The target is a bacterial addiction module antidote protein of the HigA family.

Target sequence: MTVIIRKRRPTAPGEILIESILRPRGISISRFAEAVGCSRKHMSDIVNGKVRVEGNMAARIGKVLGTSAQVWINLQAAVDGFEAERAMRRWKPRMTFPPMDQAA

Starting nanobody, numbered sequentially along the chain: QVQLQESGGGLVQPGGSLRLSCAASGRIGPYTSSSWFRQAPGKEREFVATALWHGNITFYADSVQGRFTVSRDNAKNTVYLQMNSLKPEDTAVYYCAIFQKTDHGKGQRYWGQGTQVTVSS

In silico complex, binder last:
């Protein structure tokens, strides 16, 4: 039997946050929400993948954890790119401008 | 499937150094993380360090900041914990853990079996 493995959705920044940082360090969702200045529900939605980590929230997370905002922005961008390519699978360009190689 | 094996523990005097290794035998995909934990007798397992492989970012517990360093050798599929300026309170069993998505799309945490570090004069 041939198993077809499709490219999987990248790990969301919220999943990295909860599984790689908060849970290992014993930081509750409530305490982290307080630290970044959002509701517990909003933070819960982030770690459960229901809400994106946008630039403002990425910066707050970075300040609280001592990272750049770019770390969190990049993680979200991977998810956004995956979703955009899936959403545009059936979209067809009306024309293209492919690279042109110089003939010798 | 990822399987982990820690090594490099042992007995060392205060002020000494050890380097722990965590060899992973599975394919490690992008956006995974590696963590070190430790557990002293009679205490709960506590966080030591986490490395996010994407972005090359590391977090340390306050008690080890500046003394411990996480690194990796992707060719050997191995994560290291360099422990310098060791203190008796660092005595514990040290565990390596990896978090990554599986082929089935769910995140999974894998643990090693631990390696003993004893800091005693």
């Amino acid at each position: 039997m041939t198993v077809i493995i499709r490219k999987r959705r990248p790990t969301a920044p919220g999943e990295i946050l909860i599984e790689s940082i908060l849970r290992p360090r014993g930081i509750s969702i409530s305490r982290f929400a307080e630290a970044v200045g959002c509701s517990r529900k909003h933070m819960s939605d982030i770690v459960n993948g229901k809400v994106r980590v946008e630039g403002n929230m990425a910066a707050r997370i970075g300040k609280v954890l001592g990272t750049s905002a770019q770390v969190w922005i990049n993680l979200q961008a991977a998810v956004d790119g995956f979703e955009a390519e899936r959403a545009m699978r059936r979209w067809k360009p009306r024309m293209t401008f492919p690279p042109m190689d110089q003939a010798a | 499937q990822v399987q982990l094996q820690e090594s490099g523990g042992g007995l060392v005097q205060p002020g000494g150094s050890l380097r722990l290794s965590c060899a992973a035998s599975g394919r490690i995909g992008p956006y995974t993380s590696s963590s070190w934990f430790r557990q002293a007798p009679g205490k709960e397992r506590e966080f030591v360090a986490t490395a996010l492989w994407h972005g090359n970012i590391t977090f340390y517990a306050d008690s080890v900041q500046g003394r411990f360093t996480v690194s990796r050798d992707n060719a050997k599929n191995t994560v290291y914990l360099q422990m310098n300026s060791l203190k008796p309170e660092d005595t514990a069993v040290y565990y390596c853990a990896i978090f990554q998505k599986t082929d089935h799309g769910k995140g999974q945490r894998y643990w090693g079996q631990g390696t003993q570090v004893t800091v005693s004069s």

All structures and binding effects described here came from computation rather than measurement.

The first step, p.Phe99Tyr, gave a poorer predicted binder than the starting design, which remained the reference. In CDR3, Phe99 had rested against target Glu15 and Glu19. Tyrosine added only a hydroxyl, yet the complex could no longer be modelled reliably, leaving the cause unclear.

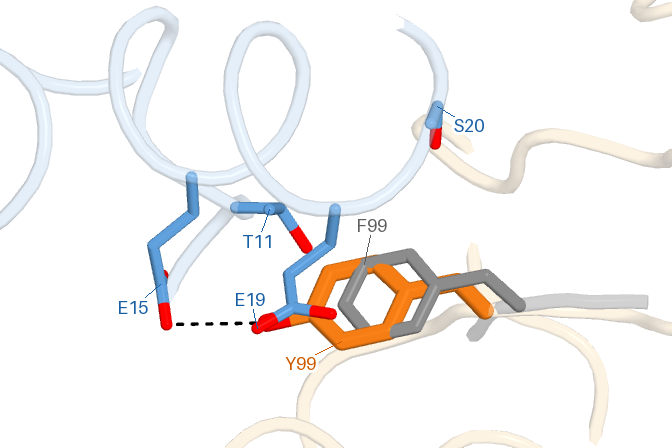
Close-up of p.Phe99Tyr with target Thr11, Glu15, Glu19 and Ser20, showing the old side chain in gray, the new one in orange and target residues in blue. These views use one predicted model apiece and draw its polar contacts as dashes; only those that persist from model to model count as bonds in the text.

With p.His54Val + p.His104Gly, predicted affinity was much lower. His54 in CDR2 had leaned on target Leu75, while His104 in CDR3 had no stable contact. No dependable pose emerged. Valine may have fallen short of Leu75 in this background, or glycine may have loosened CDR3; the pair could not distinguish these possibilities.

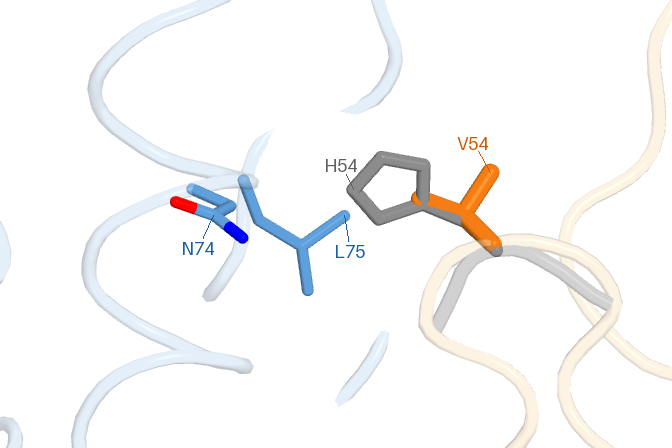
The p.His54Val mutation with target Asn74 and Leu75, the variant overlaid on the earlier pose.

The CDR2 pair p.Leu52Asn + p.Ile57Thr came out far behind in the prediction. Leu52 had covered target Ile16, and Ile57 had covered target Val71. The variant had no trustworthy pose, plausibly because two nonpolar contacts had been handed to polar side chains, which are costly to bury without hydrogen-bond partners.

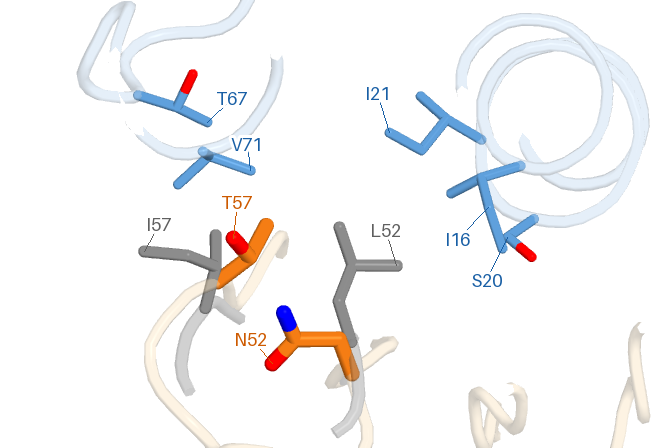
The p.Leu52Asn + p.Ile57Thr variant overlaid on the earlier pose, with target Ile16, Ser20, Ile21, Thr67 and Val71.

Next, p.Phe99Asn was predicted to weaken binding greatly. The ring that had lain against target Glu15 and Glu19 became a short amide, and the binding mode was left uncertain. Glutamate has a nonpolar stem beneath its charge, and asparagine probably offered too little surface to cover two such stems.

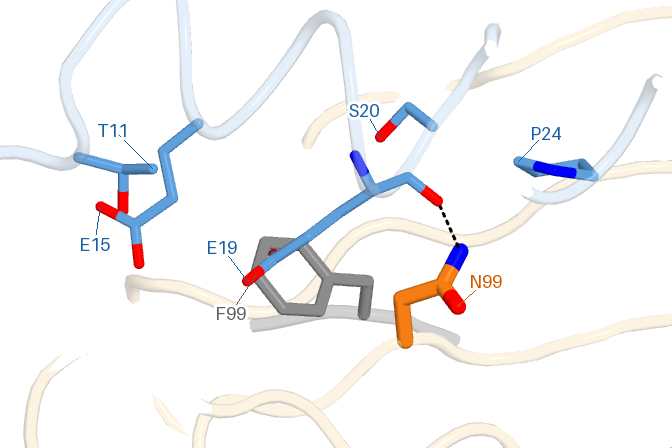
Close-up of p.Phe99Asn with target Thr11, Glu15, Glu19, Ser20 and Pro24.

The variant p.Phe59Val + p.His104Gln was far less likely to bind, by the model. Phe59 in CDR2 had spanned target Ile21, Leu65 and Thr67, whereas the binder's His104 had no regular partner. No reliable placement was found. Valine's short reach was the more obvious suspect, although the two mutations were not separated.

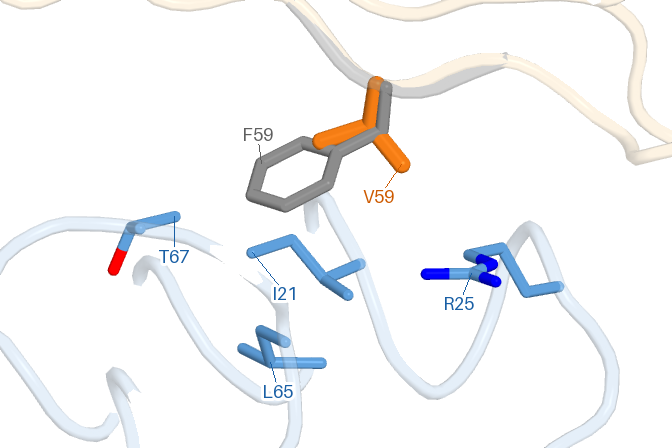
The p.Phe59Val mutation with target Ile21, Arg25, Leu65 and Thr67, the variant superposed on the earlier pose.

In CDR1, p.Thr32Ile gave a better predicted binder and became the reference. Thr32 had made no lasting contact, but Ile32 settled against target Thr11 and Ile16. Isoleucine kept threonine's branched shape while replacing the hydroxyl with a longer hydrocarbon arm, which apparently let it reach this nonpolar surface.

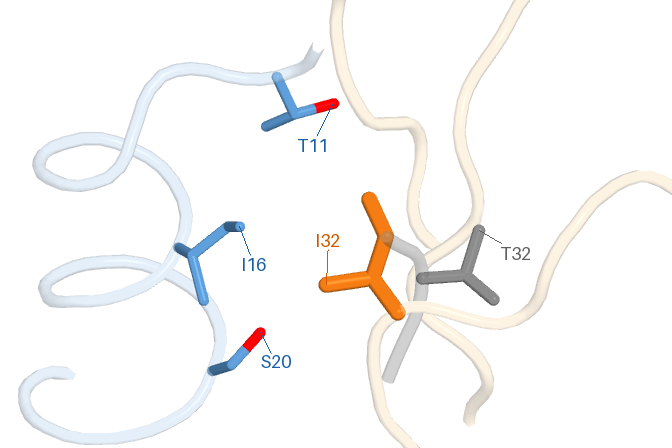
Close-up of p.Thr32Ile with target Thr11, Ile16 and Ser20.

Predicted affinity was lower for p.Phe59Met than for this new reference. There, Phe59 had touched target Ile21, Arg25, Leu65 and Thr67, and Met59 kept only Ile21. Methionine is nonpolar but narrow and flexible, and in this background it seemed to cover less of the patch than the ring had.

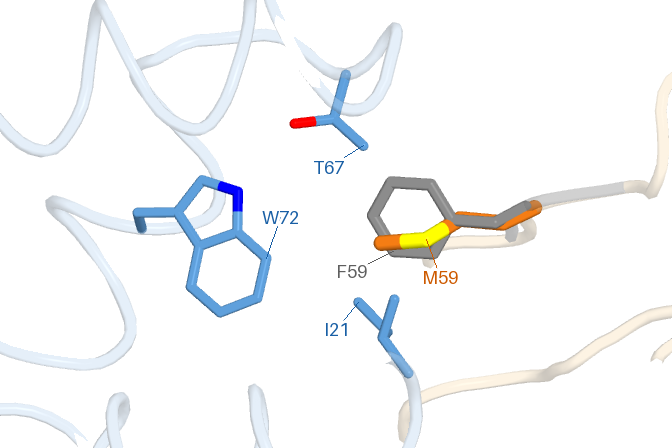
The p.Phe59Met mutation with target Ile21, Thr67 and Trp72, the old binder laid onto the new pose.

Combining p.Phe59Ile + p.Arg109Asn made a much poorer predicted binder. The nanobody took a different pose, with Ile59 against target Thr67, Val71 and Trp72 and away from Ile21, Arg25 and Leu65. In CDR3, Asn109 kept arginine's hydrogen bond to the backbone of target Glu19 but lost the salt bridge to its side chain. Either the altered packing or the missing charge could have been responsible.

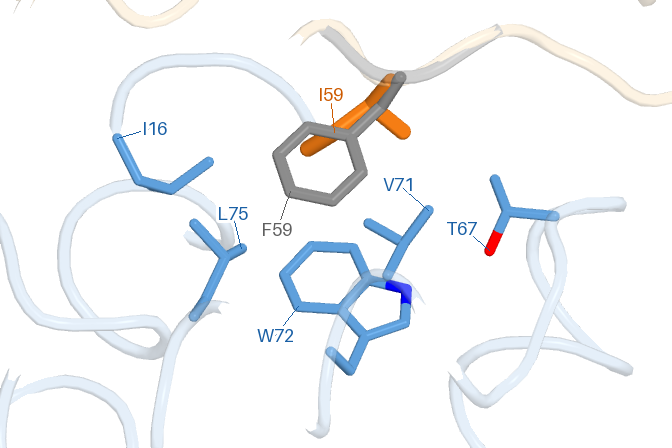
The p.Phe59Ile mutation with target Ile16, Thr67, Val71, Trp72 and Leu75, the old binder overlaid on the new pose.

The step p.Leu52Phe + p.Asp103Pro was predicted to weaken binding sharply. Leu52 had only grazed target Ile16, Ser20 and Ile21, while Asp103 in CDR3 had formed a salt bridge with target Arg8. The model could not place the variant with confidence. The ring may have been too bulky, and proline both removed the charge and constrained the loop.

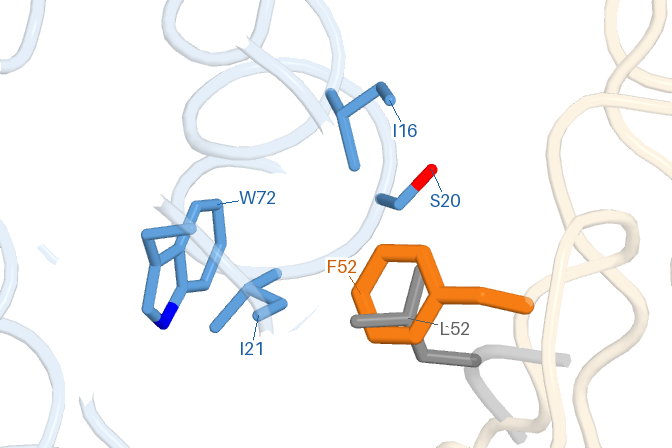
Close-up of p.Leu52Phe with target Ile16, Ser20, Ile21 and Trp72.

With p.Leu52Ile + p.His104Ser, the design came out behind in the prediction. Ile52 sat more fully against target Ile16, Ser20 and Ile21 than leucine had, and binder Thr50 gained a hydrogen bond to the backbone of Ser20. The binder's Ser104, like the histidine, had no stable partner. These contacts looked favorable and did not explain the result.

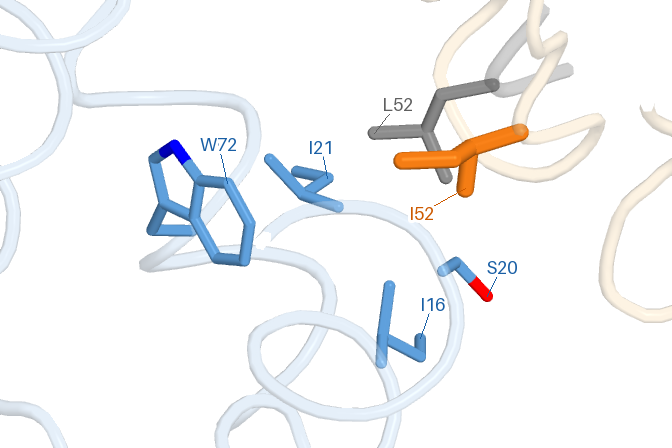
Close-up of p.Leu52Ile with target Ile16, Ser20, Ile21 and Trp72.

The CDR3 mutation p.Gly107Ala left the nanobody less likely to bind, by the model. The backbone of Gly107 had hydrogen-bonded to target Glu15. Ala107 scarcely reached that residue, and binder Phe99 lost its contact with it too. Glycine's lack of a side chain probably allowed a close approach or a backbone shape that a methyl group disturbed.

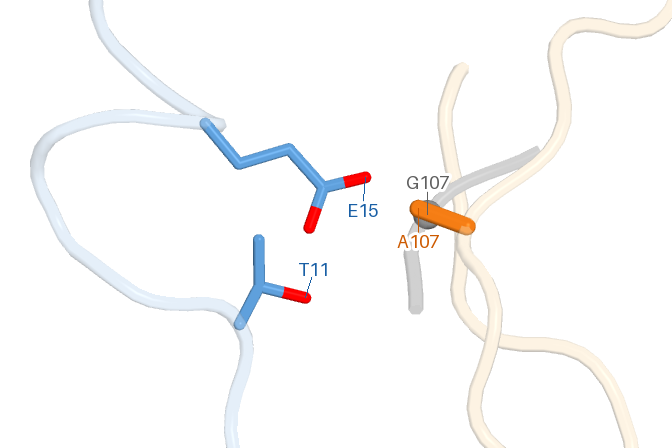
Close-up of p.Gly107Ala with target Thr11 and Glu15.

For p.Ser33Thr in CDR1, predicted affinity was lower. Thr33 preserved serine's hydrogen bond to target Ser20 and added packing against Ile16 and Ser20. Binder Tyr31 also gained contacts with target Pro10 and Ala78, and binder Thr50 bonded to the Ser20 backbone. However, neighboring Ile32 lost both target Thr11 and Ile16, suggesting that the extra methyl displaced a more useful contact.

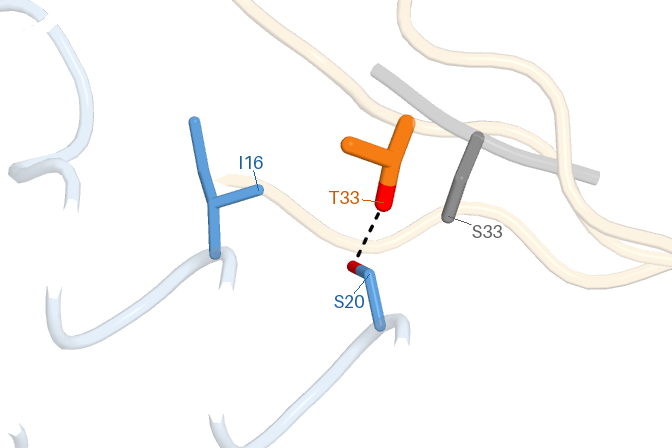
Close-up of p.Ser33Thr with target Ile16 and Ser20.

Together, p.Phe59Met + p.Phe99Tyr came out ahead in the prediction and formed the next reference. Met59 retained target Ile21, Arg25 and Leu65, giving up only Thr67. Tyr99 kept the ring against target Glu15 and Glu19 and added a hydrogen bond to Glu15. Binder Thr50 bonded to the backbone of target Ser20, and binder Leu52 closed onto Ser20 and Ile21.

Each mutation had been unfavorable alone, though Tyr99 had been tried only before Ile32 was present. Since Met59 alone had trailed the same reference, tyrosine evidently helped in this setting, perhaps through its new hydrogen bond.

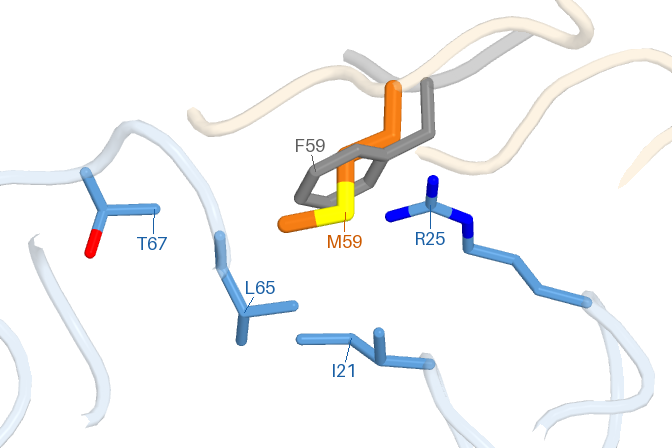
Close-up of p.Phe59Met with target Ile21, Arg25, Leu65 and Thr67.

The substitution p.Met59Leu produced a far poorer predicted binder. The pose shifted, moving residue 59 from target Ile21, Arg25 and Leu65 to Val71 and Trp72. Framework Phe47 left target Pro24, and binder Thr50 and Leu52 lost their hold on target Ser20. New contacts, including a salt bridge from binder Lys101 to target Glu15, did not compensate. As with valine and isoleucine, a branched aliphatic side chain seemed to fit the original site badly.

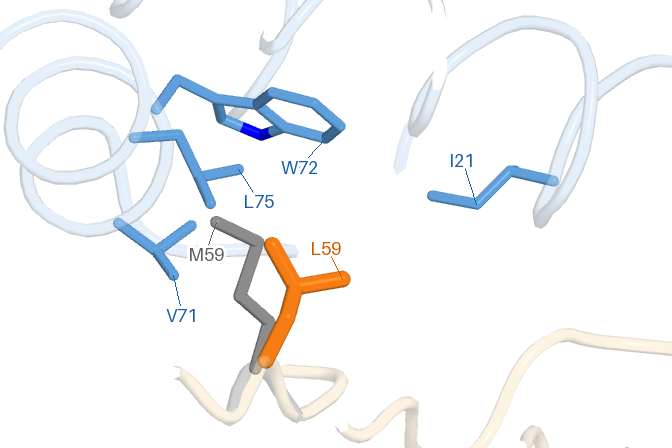
The p.Met59Leu mutation with target Ile21, Val71, Trp72 and Leu75, the old binder superposed on the new pose.

Predicted affinity was much lower with p.Ser35Arg + p.Met59Arg. Ser35 in CDR1 had just brushed target Pro24, and Met59 had lain against target Ile21, Arg25 and Leu65. No credible pose remained. Two large positive side chains near a mostly nonpolar patch that already held an arginine could have caused both crowding and repulsion.

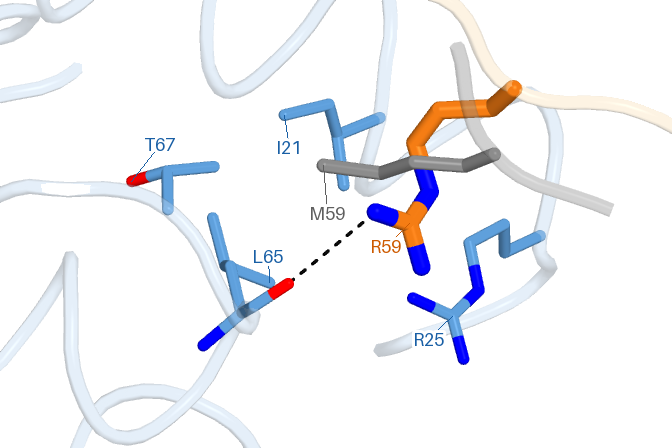
Close-up of p.Met59Arg with target Ile21, Arg25, Leu65 and Thr67.

In CDR2, p.Gly55Ile was predicted to strengthen binding and was carried forward. Gly55 had made only a glancing contact with target Val71. Ile55 packed against target Leu75, taking over from binder His54. Binder Ser33 also drew against target Ser20, while Met59 lost target Leu65. Isoleucine was presumably a better partner for leucine than the more polar histidine had been.

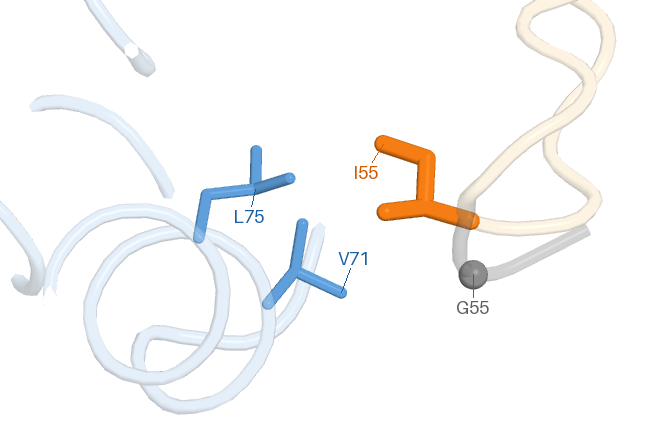
Close-up of p.Gly55Ile with target Val71 and Leu75.

The nearby p.Ile57Gln made the design much less likely to bind, by the model. Ile57 had covered target Thr67 and Val71, whereas Gln57 met target Asn74 and hydrogen-bonded to it. Binder His54 picked up target Thr11 and Ile16, but binder Phe47 lost target Pro24, and binder Lys101 lost its hydrogen bond to Thr11. The new polar bond appeared to be a poor trade for nonpolar packing, consistent with the earlier pair containing Thr57.

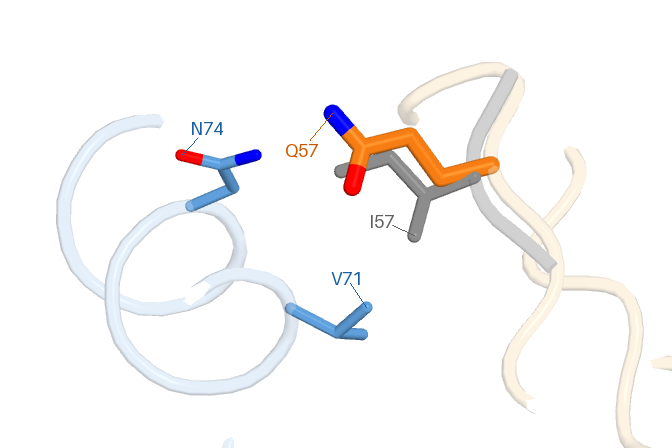
The p.Ile57Gln mutation with target Val71 and Asn74, the old binder laid onto the new pose.

With p.Leu52Val + p.His54Val, predicted affinity was higher, and the pair entered the reference. Val52 kept target Ser20 and Ile21 but released Ile16, which Val54 took up in place of a histidine that no longer had a stable contact. The two valines seemed to share this surface well, though neither could be credited alone. Unlike in the earlier Val54 variant, binder Ile55 was now available to cover target Leu75, and His104 was intact.

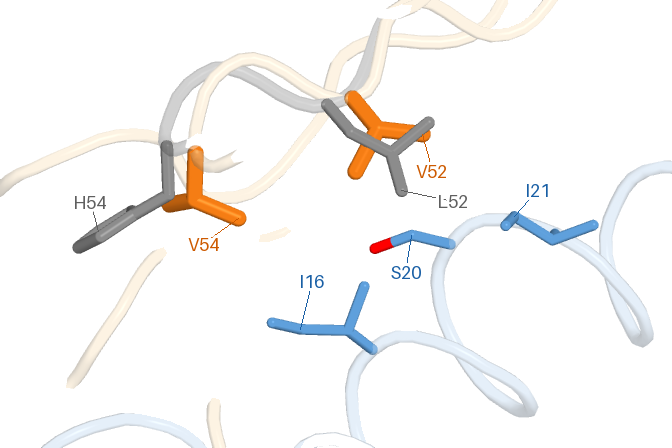
Close-up of p.Leu52Val + p.His54Val with target Ile16, Ser20 and Ile21.

In CDR3, p.Lys106Arg left predicted affinity essentially unchanged, so lysine stayed. Arg106 kept the contact with target Glu15 and added a salt bridge to Glu19 and a hydrogen bond to the backbone of target Val47. The extra contacts brought no clear benefit, possibly because binder Arg109 already paired with Glu19.

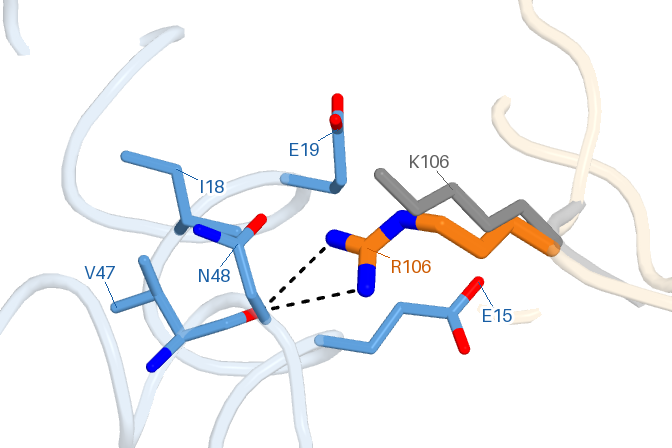
Close-up of p.Lys106Arg with target Glu15, Ile18, Glu19, Val47 and Asn48.

The best design overall carried p.Thr32Ile + p.Leu52Val + p.His54Val + p.Gly55Ile + p.Phe59Met + p.Phe99Tyr. It was a far better predicted binder than the starting nanobody, with a confidently modelled interface.

Final sequence: QVQLQESGGGLVQPGGSLRLSCAASGRIGPYISSSWFRQAPGKEREFVATAVWVINITMYADSVQGRFTVSRDNAKNTVYLQMNSLKPEDTAVYYCAIYQKTDHGKGQRYWGQGTQVTVSS

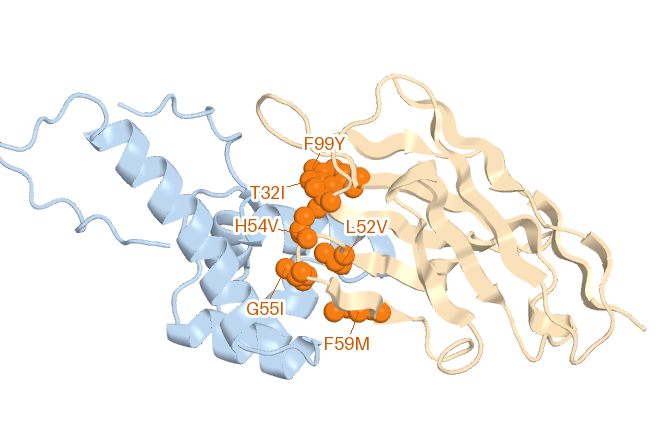
The whole final complex, with the target in pale blue, the binder in pale orange and side chains that differ from the start as orange spheres.

Against this target, the predictions favored broad nonpolar coverage by side chains of closely matched size. Binder Ile32 met target Thr11, Val52 and Val54 shared target Ile16, Ser20 and Ile21, and Ile55 and Ile57 covered target Val71, Leu75 and Thr67. Binder position 59, facing target Ile21 and Arg25, did best with phenylalanine, or with methionine when Tyr99 was present. Framework Phe37 and Phe47 lay against target Pro24, and Thr50 joined Ser33 in hydrogen-bonding to target Ser20, though those three were never varied.

On the target's charged side, the predictions favored an aromatic ring at binder position 99 over target Glu15 and Glu19, ultimately tyrosine, and glycine at 107 for its backbone bond to Glu15. Binder Lys101 hydrogen-bonded to target Thr11 and the Arg9 backbone, Asp103 paired with target Arg8, and Arg109 paired with target Glu19 despite lying near the like charge of target Arg23. These looked worth keeping, although none was tested alone.

The clearest things to avoid, by the model, were glutamine at binder position 57, leucine at 59, asparagine at 99, and added bulk at 33 or 107. Asparagine or phenylalanine at 52, arginine at 35 or 59, and replacements of His104 appeared only in unfavorable pairs and remained suspect. Additional contacts did not guarantee higher predicted affinity, especially when existing ones were displaced, and a mutation that fell behind in one background could still belong to a favored combination in another.